# Designing a minibinder against a Bacillota phage protein

Target, a phage protein from Bacillota: MELTLNIYDHAVITKVYKAETYEIKFGTIEDLLEVLDIEKMNDEMELAKMVLQILPKVKPFLKDVFPGLTDEELRNTRIKEMVQVFIELFKYSVDEIKSIGTGEKN

Starting binder: GEEEEEEIEELEEEIEKLEKFIAFLEEFQRDNAKELIAEAERRGDKRLLHRAKKANVLAALIKLFAKVILRAARRKKKKKKKQ

Co-folded model of the target and the binder:
């Protein structure tokens, strides 16, 4: 599965990042786990706190996926397209789990 | 007018899709990710543990942003109906 992230200048795509591998560092995963509290997501105040706390941790996460991605380029993405990257990564991660029963996977 | 009704229908469709997706992610985390993480920890299987934690983190991350987007869509729909 190929992942893409579009970088915009107004309505024009100026750059496209592509990735086929999902090398996410353990530290990045642990940093995200520290902020995400599923039980608190139903409370509006706590949801807002999590968004503010998660933003600085999302940047290194996306840089793990797309090496070379800069902070300035991240400011020029669309949130729904960023969420689509997370969705595709999620689908791939589920497939990786299923494939463990058939042998070694990367 | 007719444009405003079409925009409201588009917002309602977006809201419904988000609600269904959030429910799916909640089910995944409740029924699949927690059990798989616990099994990987019990077996000492580091590869399974890493992949299960990654899937669970991704589900939680997607749910966080989906809830933010959902709340914004609901506010926009409510504002348009008052106009």
């Amino acid at each position: 599965m190929e992942l893409t992230l579009n970088i915009y200048d107004h309505a024009v795509i100026t750059k496209v990042y592509k990735a086929e591998t999902y090398e996410i560092k353990f530290g990045t995963i642990e940093d995200l786990l520290e902020v995400l509290d599923i039980e608190k997501m139903n409370d509006e105040m706590e949801l807002a706190k999590m968004v503010l706390q998660i933003l600085p941790k999302v940047k290194p996460f996306l840089k793990d996926v797309f090496p070379g991605l800069t902070d300035e380029e991240l400011r020029n993405t669309r949130i729904k397209e960023m969420v689509q990257v997370f969705i595709e990564l999620f689908k791939y991660s589920v497939d990786e789990i299923k494939s463990i029963g058939t042998g070694e996977k990367n | 007018g007719e444009e405003e009704e079409e925009e409201i229908e588009e917002l309602e469709e977006e809201i419904e899709k988000l609600e269904k997706f959030i429910a799916f992610l909640e089910e995944f985390q409740r029924d699949n990710a927690k059990e798989l993480i616990a099994e990987a920890e019990r077996r000492g299987d580091k590869r399974l543990l890493h992949r299960a934690k990654k899937a669970n983190v991704l589900a939680a991350l997607i749910k966080l942003f989906a809830k933010v987007i959902l709340r914004a869509a609901r506010r926009k729909k409510k504002k348009k109906k008052k106009q």

All structures and outcomes here come from computation, and none was measured in an experiment.

## The middle of the binder's second helix

What happens with I to G at position 62, where the isoleucine rests against target F86, I87 and F90?

Result: The mutant is expected to be a weaker binder than the starting design. Glycine only grazes target F86. Other residues gain contacts, but apparently too little to replace the lost hydrophobic side chain.

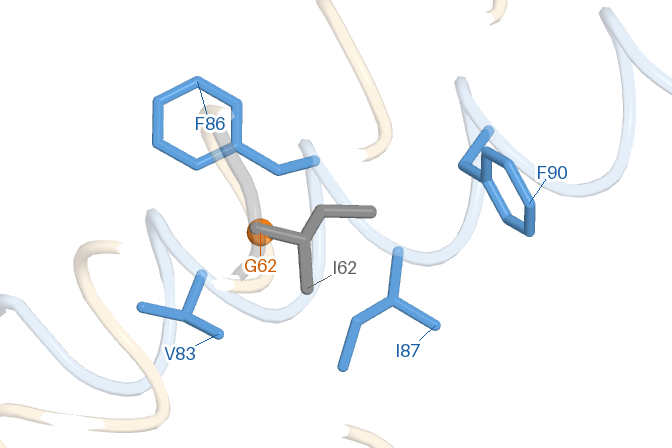
I to G at position 62 beside target F86, I87 and F90, with the old side chain gray, the new one orange and target residues blue. Each close-up shows one of several predicted models, with close polar atoms joined by dashes; the text counts only contacts that most of the models share.

What about A to P at position 60, which touches target L36?

Result: It comes out behind in the prediction. Proline keeps that contact, but lacks a backbone NH and probably strains the helix.

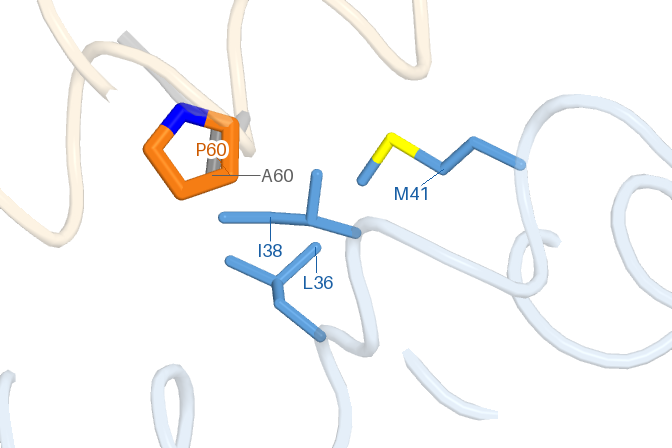
A to P at position 60, with target L36, I38 and M41.

## Contacts across both helices

How does a mutant fare with F to I at position 24, A to Q at 52, L to Y at 64 and V to I at 68? The old residues respectively touch target F90, graze I97, nestle among L36, L47, M50, V51 and I54, and meet L47.

Result: A weaker binder is expected. Binder Q52 settles against target I97, but positions 24 and 68 lose steady contact and Y64 gives up target L36 and M50. No single swap can be blamed.

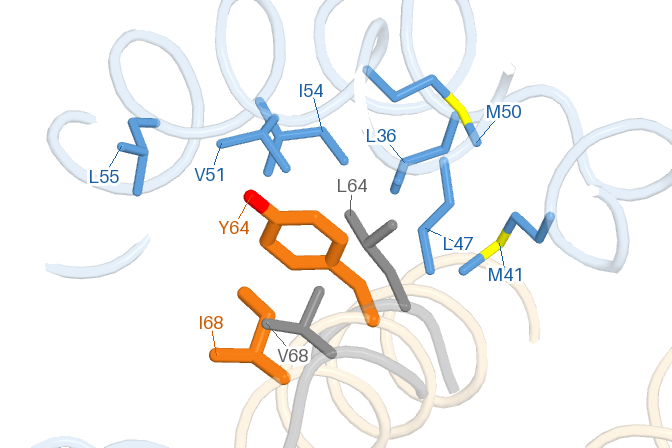
L to Y at position 64 and V to I at 68, near target L47, V51 and I54.

And F to L at position 24 alone, where the ring lies against target F90?

Result: The prediction is about level. Leucine makes no steady contact, suggesting that the ring contributes little. The starting design remains the current lead.

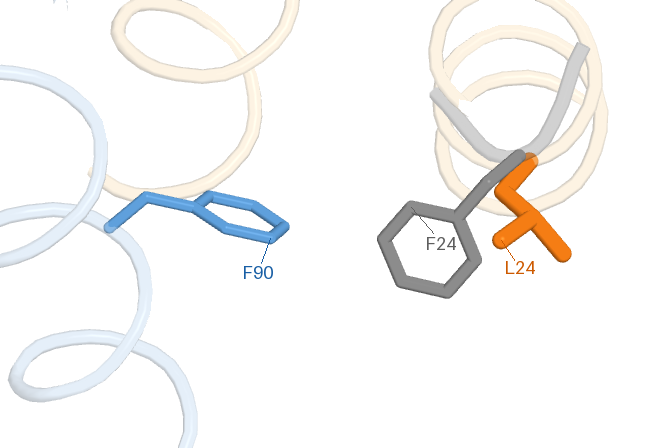
F to L at position 24, with target F90.

What follows from K to N at position 54, L to F at 58, L to M at 64 and K to Y at 67? Binder K54 forms a salt bridge with target E96, L58 touches target F61, L89 and F90, L64 fills its hydrophobic patch, and K67 hydrogen-bonds to target N42.

Result: This mutant comes out behind in the prediction. Binder F58 and M64 stay well packed, but the salt bridge and hydrogen bond disappear, which may explain the decline.

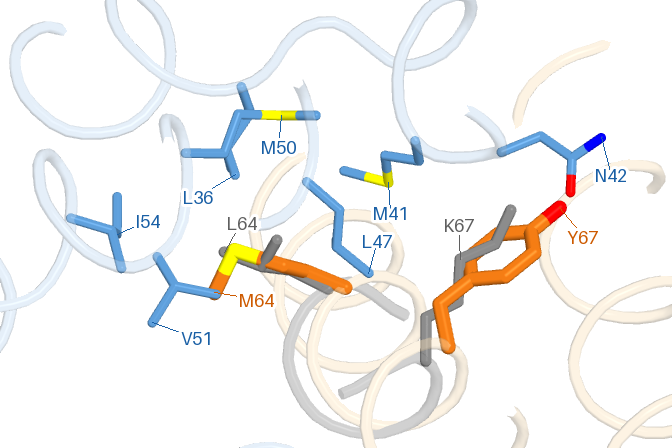
L to M at position 64 and K to Y at 67, near target M41, N42 and L47.

What of V to E at position 57, A to G at 59, A to S at 60 and L to A at 64? The originals touch target I29, L32 and L33; F90; L36; and the patch around V51.

Result: It is expected to be a much weaker binder, with no reliable placement on the target. Adding charge to a hydrophobic face while trimming its side chains is a plausible cause.

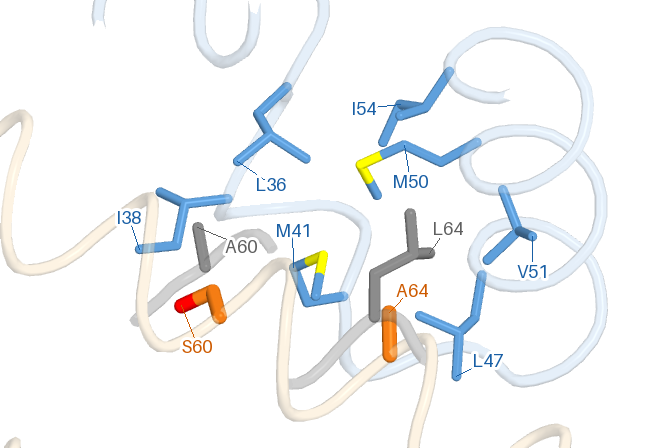
L to A at position 64 and A to S at 60, near target L36, L47 and M50.

How about F to M at position 28, Q to L at 29, L to V at 48 and I to W at 62? These sit against target F90 and V94; I38; I100; and F86, I87 and F90.

Result: The mutant falls far behind in the prediction, and its position on the target is uncertain. Tryptophan may be too bulky, though the swaps cannot be separated.

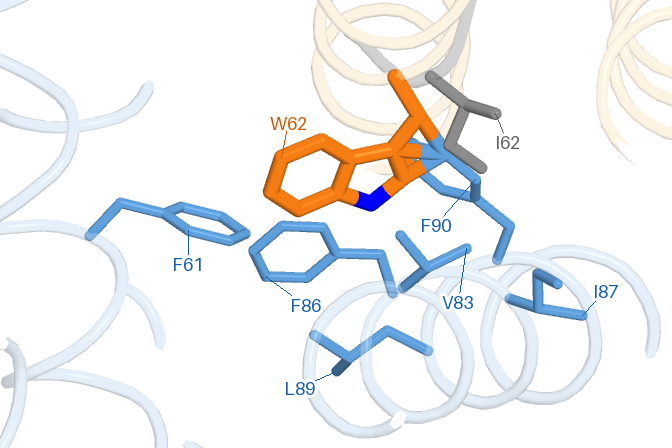
I to W at position 62, with target F86, I87 and F90.

Where does F to Y at position 28 lead, together with L to D at 36, L to I at 61 and L to K at 64? The old side chains meet target F90 and V94; I97; L36 and F86; and the V51 patch.

Result: A much weaker binder is expected, and no dependable complex emerges. Two leucines become charged, and burying unpaired charges is likely costly.

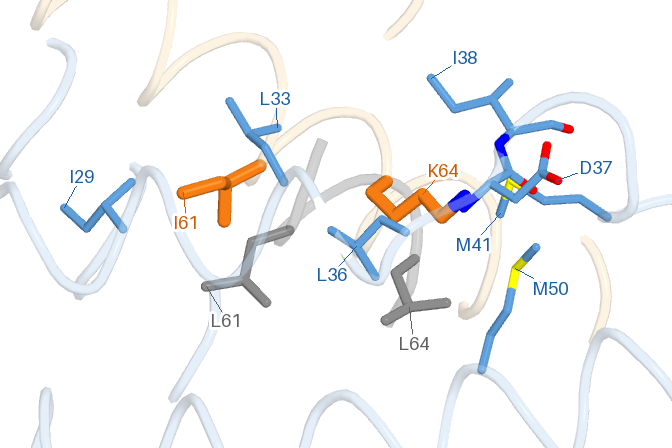
L to K at position 64 and L to I at 61, near target L36, M41 and M50.

## The start of the second helix

Does L to H at position 49 matter, given that the leucine has no steady target contact?

Result: The mutant comes out ahead in the prediction and becomes the current lead. Histidine has no steady contact either, though binder K54 now reaches target S93. The contacts offer no clear explanation; a polar residue may suit this spot away from the interface.

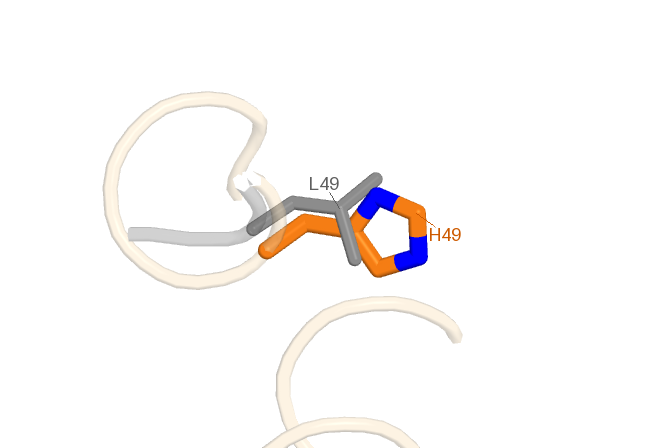
L to H at position 49, with no target residue near enough to draw.

What does L to V at position 48 do, where leucine touches target I100?

Result: It is expected to be a weaker binder than the current lead. The contact survives, so valine's shorter reach or lower helix propensity may be responsible.

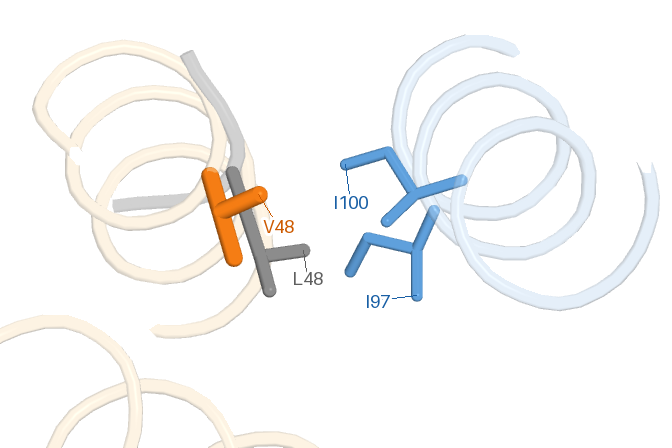
L to V at position 48, with target I97 and I100.

And R to F at position 51? The arginine leans on target E96 and I100, hydrogen-bonding to S99 and the E96 backbone.

Result: The prediction puts it behind. The ring touches target I97 and I100 but cannot make those hydrogen bonds, which probably matter here. Binder R71 also loses a salt bridge to target E44.

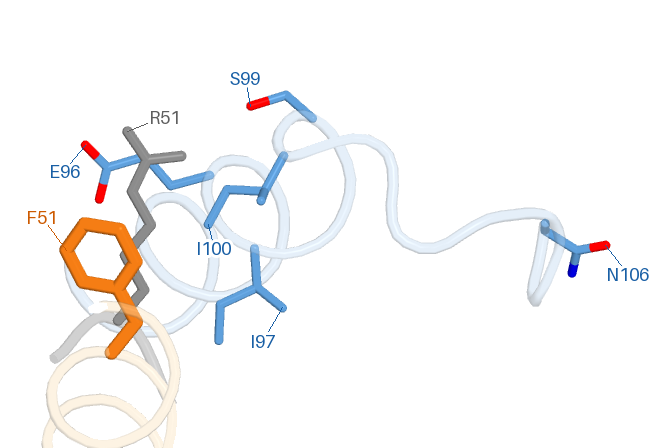
R to F at position 51, with target E96, I97, S99 and I100.

## Along the second helix and its neighbor

How does L to M at position 61 fare, where leucine contacts target F86?

Result: A weaker binder is expected, even though methionine adds target L32 and F61. Binder K54 and L64 each lose a contact, so the longer side chain may disturb its neighbors.

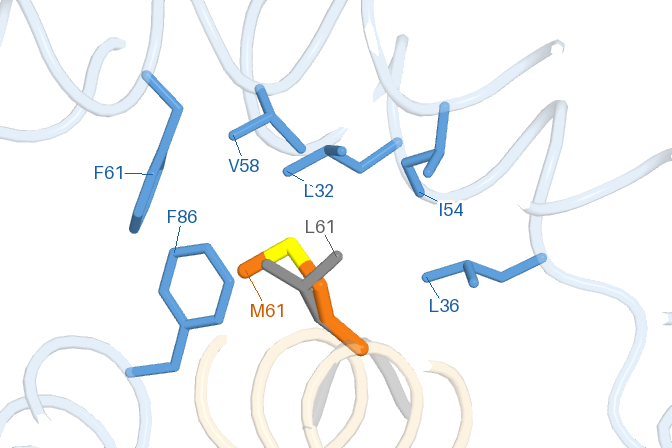
L to M at position 61, with target L32, F61 and F86.

What about K to V at position 53, where lysine only brushes target I29?

Result: This mutant is expected to be a stronger binder and becomes the current lead. Valine also just brushes I29, while binder L58 gains target F61 and binder L61 gains target L32. Any benefit seems indirect.

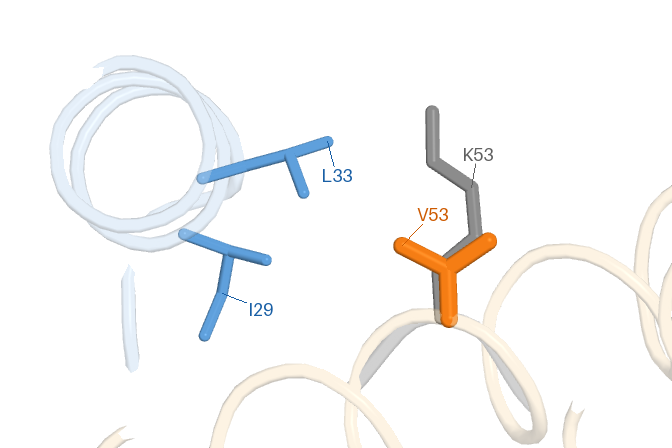
K to V at position 53, with target I29 and L33.

What comes of I to Y at position 69, which rests on target K80?

Result: The prediction is essentially unchanged, and the current lead stays. Tyrosine adds a hydrogen bond to the K80 backbone, perhaps offset by binder L61 losing target L32.

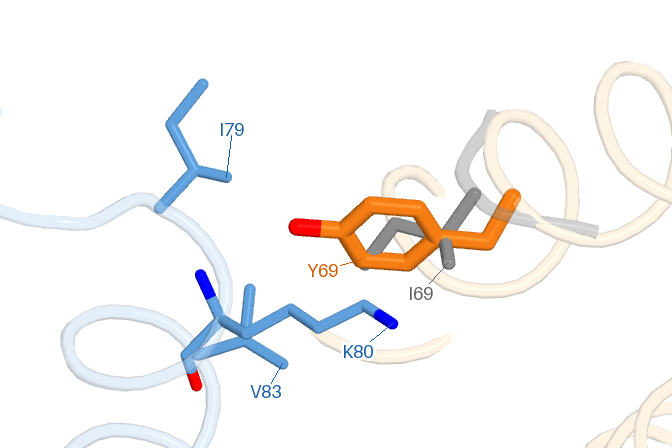
I to Y at position 69, with target I79, K80 and V83.

And L to T at position 61, where leucine now touches target L32 and F86?

Result: It comes out about even in the prediction and is not kept. Threonine retains only F86, so extensive packing seems unnecessary here.

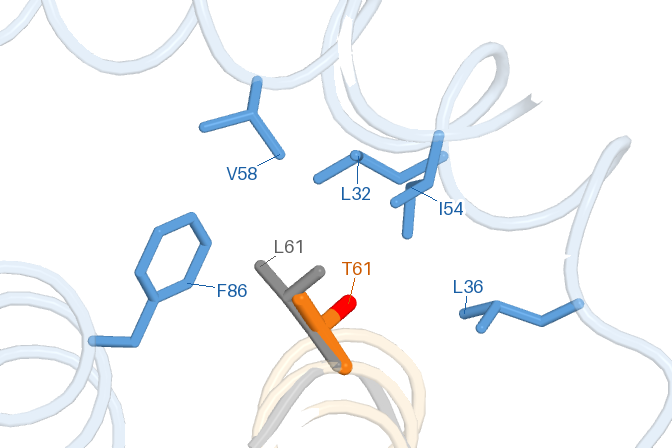
L to T at position 61, with target L32 and F86.

What happens with D to N at position 31, K to S at 54, L to A at 58 and L to I at 64? Binder D31 has no steady contact, K54 pairs with target E96, L58 touches target F61, L89 and F90, and L64 covers the V51 patch.

Result: The mutant is expected to be a much weaker binder. Binder A58 keeps only target F90, and I64 loses target L36, L47 and V51. Binder R51 takes over the salt bridge to E96, so thinner packing is the likelier cause.

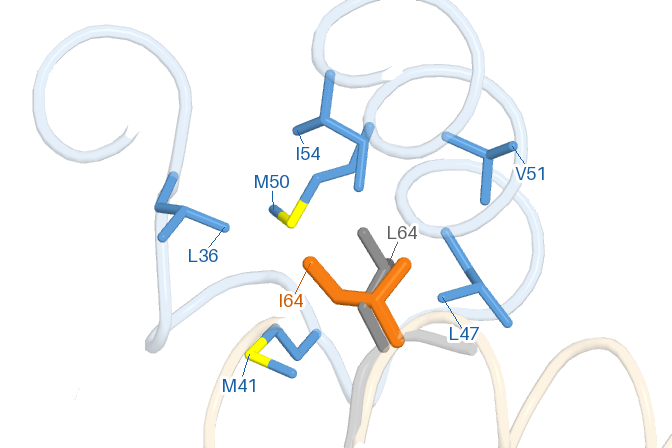
L to I at position 64, with target L47, M50, V51 and I54.

How about A to L at position 33, H to F at 50, I to Y at 69 and K to E at 79? Binder H50 touches target F26 and I69 touches target K80; the other two have no steady contact.

Result: It comes out ahead in the prediction and becomes the current lead. Binder F50 spans target F26 and I29, Y69 adds target I79, and binder L33 grazes target I97. Extra hydrophobic coverage may help. The tyrosine alone made little difference, so the other swaps probably contribute.

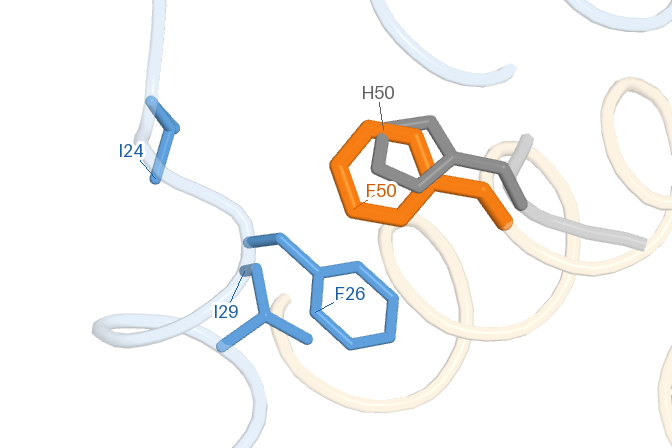
H to F at position 50, with target I24, F26 and I29.

What follows from V to G at position 57, A to L at 59, L to I at 64 and K to D at 67? The originals touch target I29, L32 and L33; F90; the V51 patch; and, through hydrogen bonds, N42 and the M41 backbone.

Result: The prediction places it far behind. Glycine keeps only glancing contacts and aspartate loses both hydrogen bonds, likely outweighing the packing that binder L59 and I64 retain.

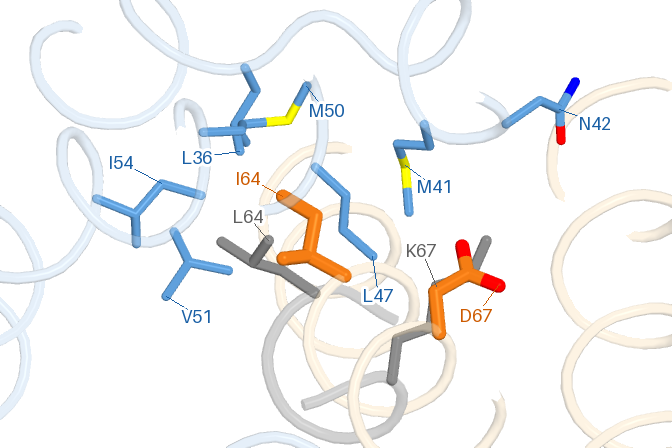
L to I at position 64 and K to D at 67, near target M41, N42 and L47.

## The whole interface

The best design carries L to H at position 49, K to V at 53, A to L at 33, H to F at 50, I to Y at 69 and K to E at 79. It is expected to be a much stronger binder than the start, with a confidently modelled interface.

Final binder: GEEEEEEIEELEEEIEKLEKFIAFLEEFQRDNLKELIAEAERRGDKRLHFRAVKANVLAALIKLFAKVYLRAARRKKKEKKKQ

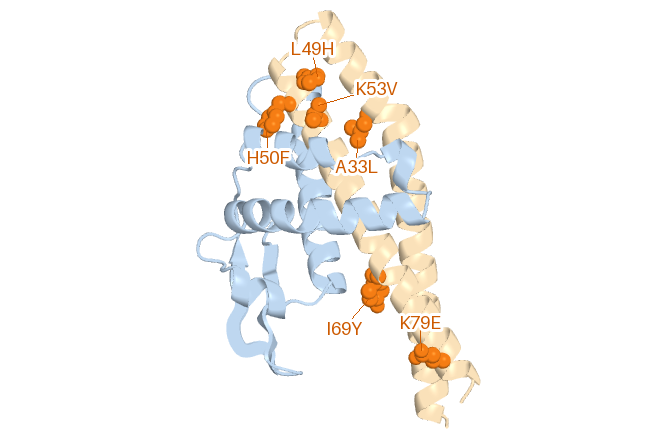
The final complex, with the target pale blue, the binder pale orange and changed side chains as orange spheres.

The predictions favor a hydrophobic face on the second helix. Binder V57 meets target I29, L32 and L33; L58 and I62 cover the region around target F90; and L64 and F65 flank target I54. Aromatic F28 and F50 extend this face, and position 48 prefers leucine to valine. At the edges, binder R51, K54 and K67 supply long, positive side chains for target S99, E96 and N42. Position 24 tolerates leucine and position 61 threonine, while histidine at 49 and valine at 53 are favored despite little contact.

The predictions disfavor proline at 60, glycine at 62, methionine at 61 and phenylalanine at 51. Shrinking or charging the hydrophobic face also looks risky, though the evidence for charge, and for positions 54, 57, 58, 64 and 67, comes only from combined swaps.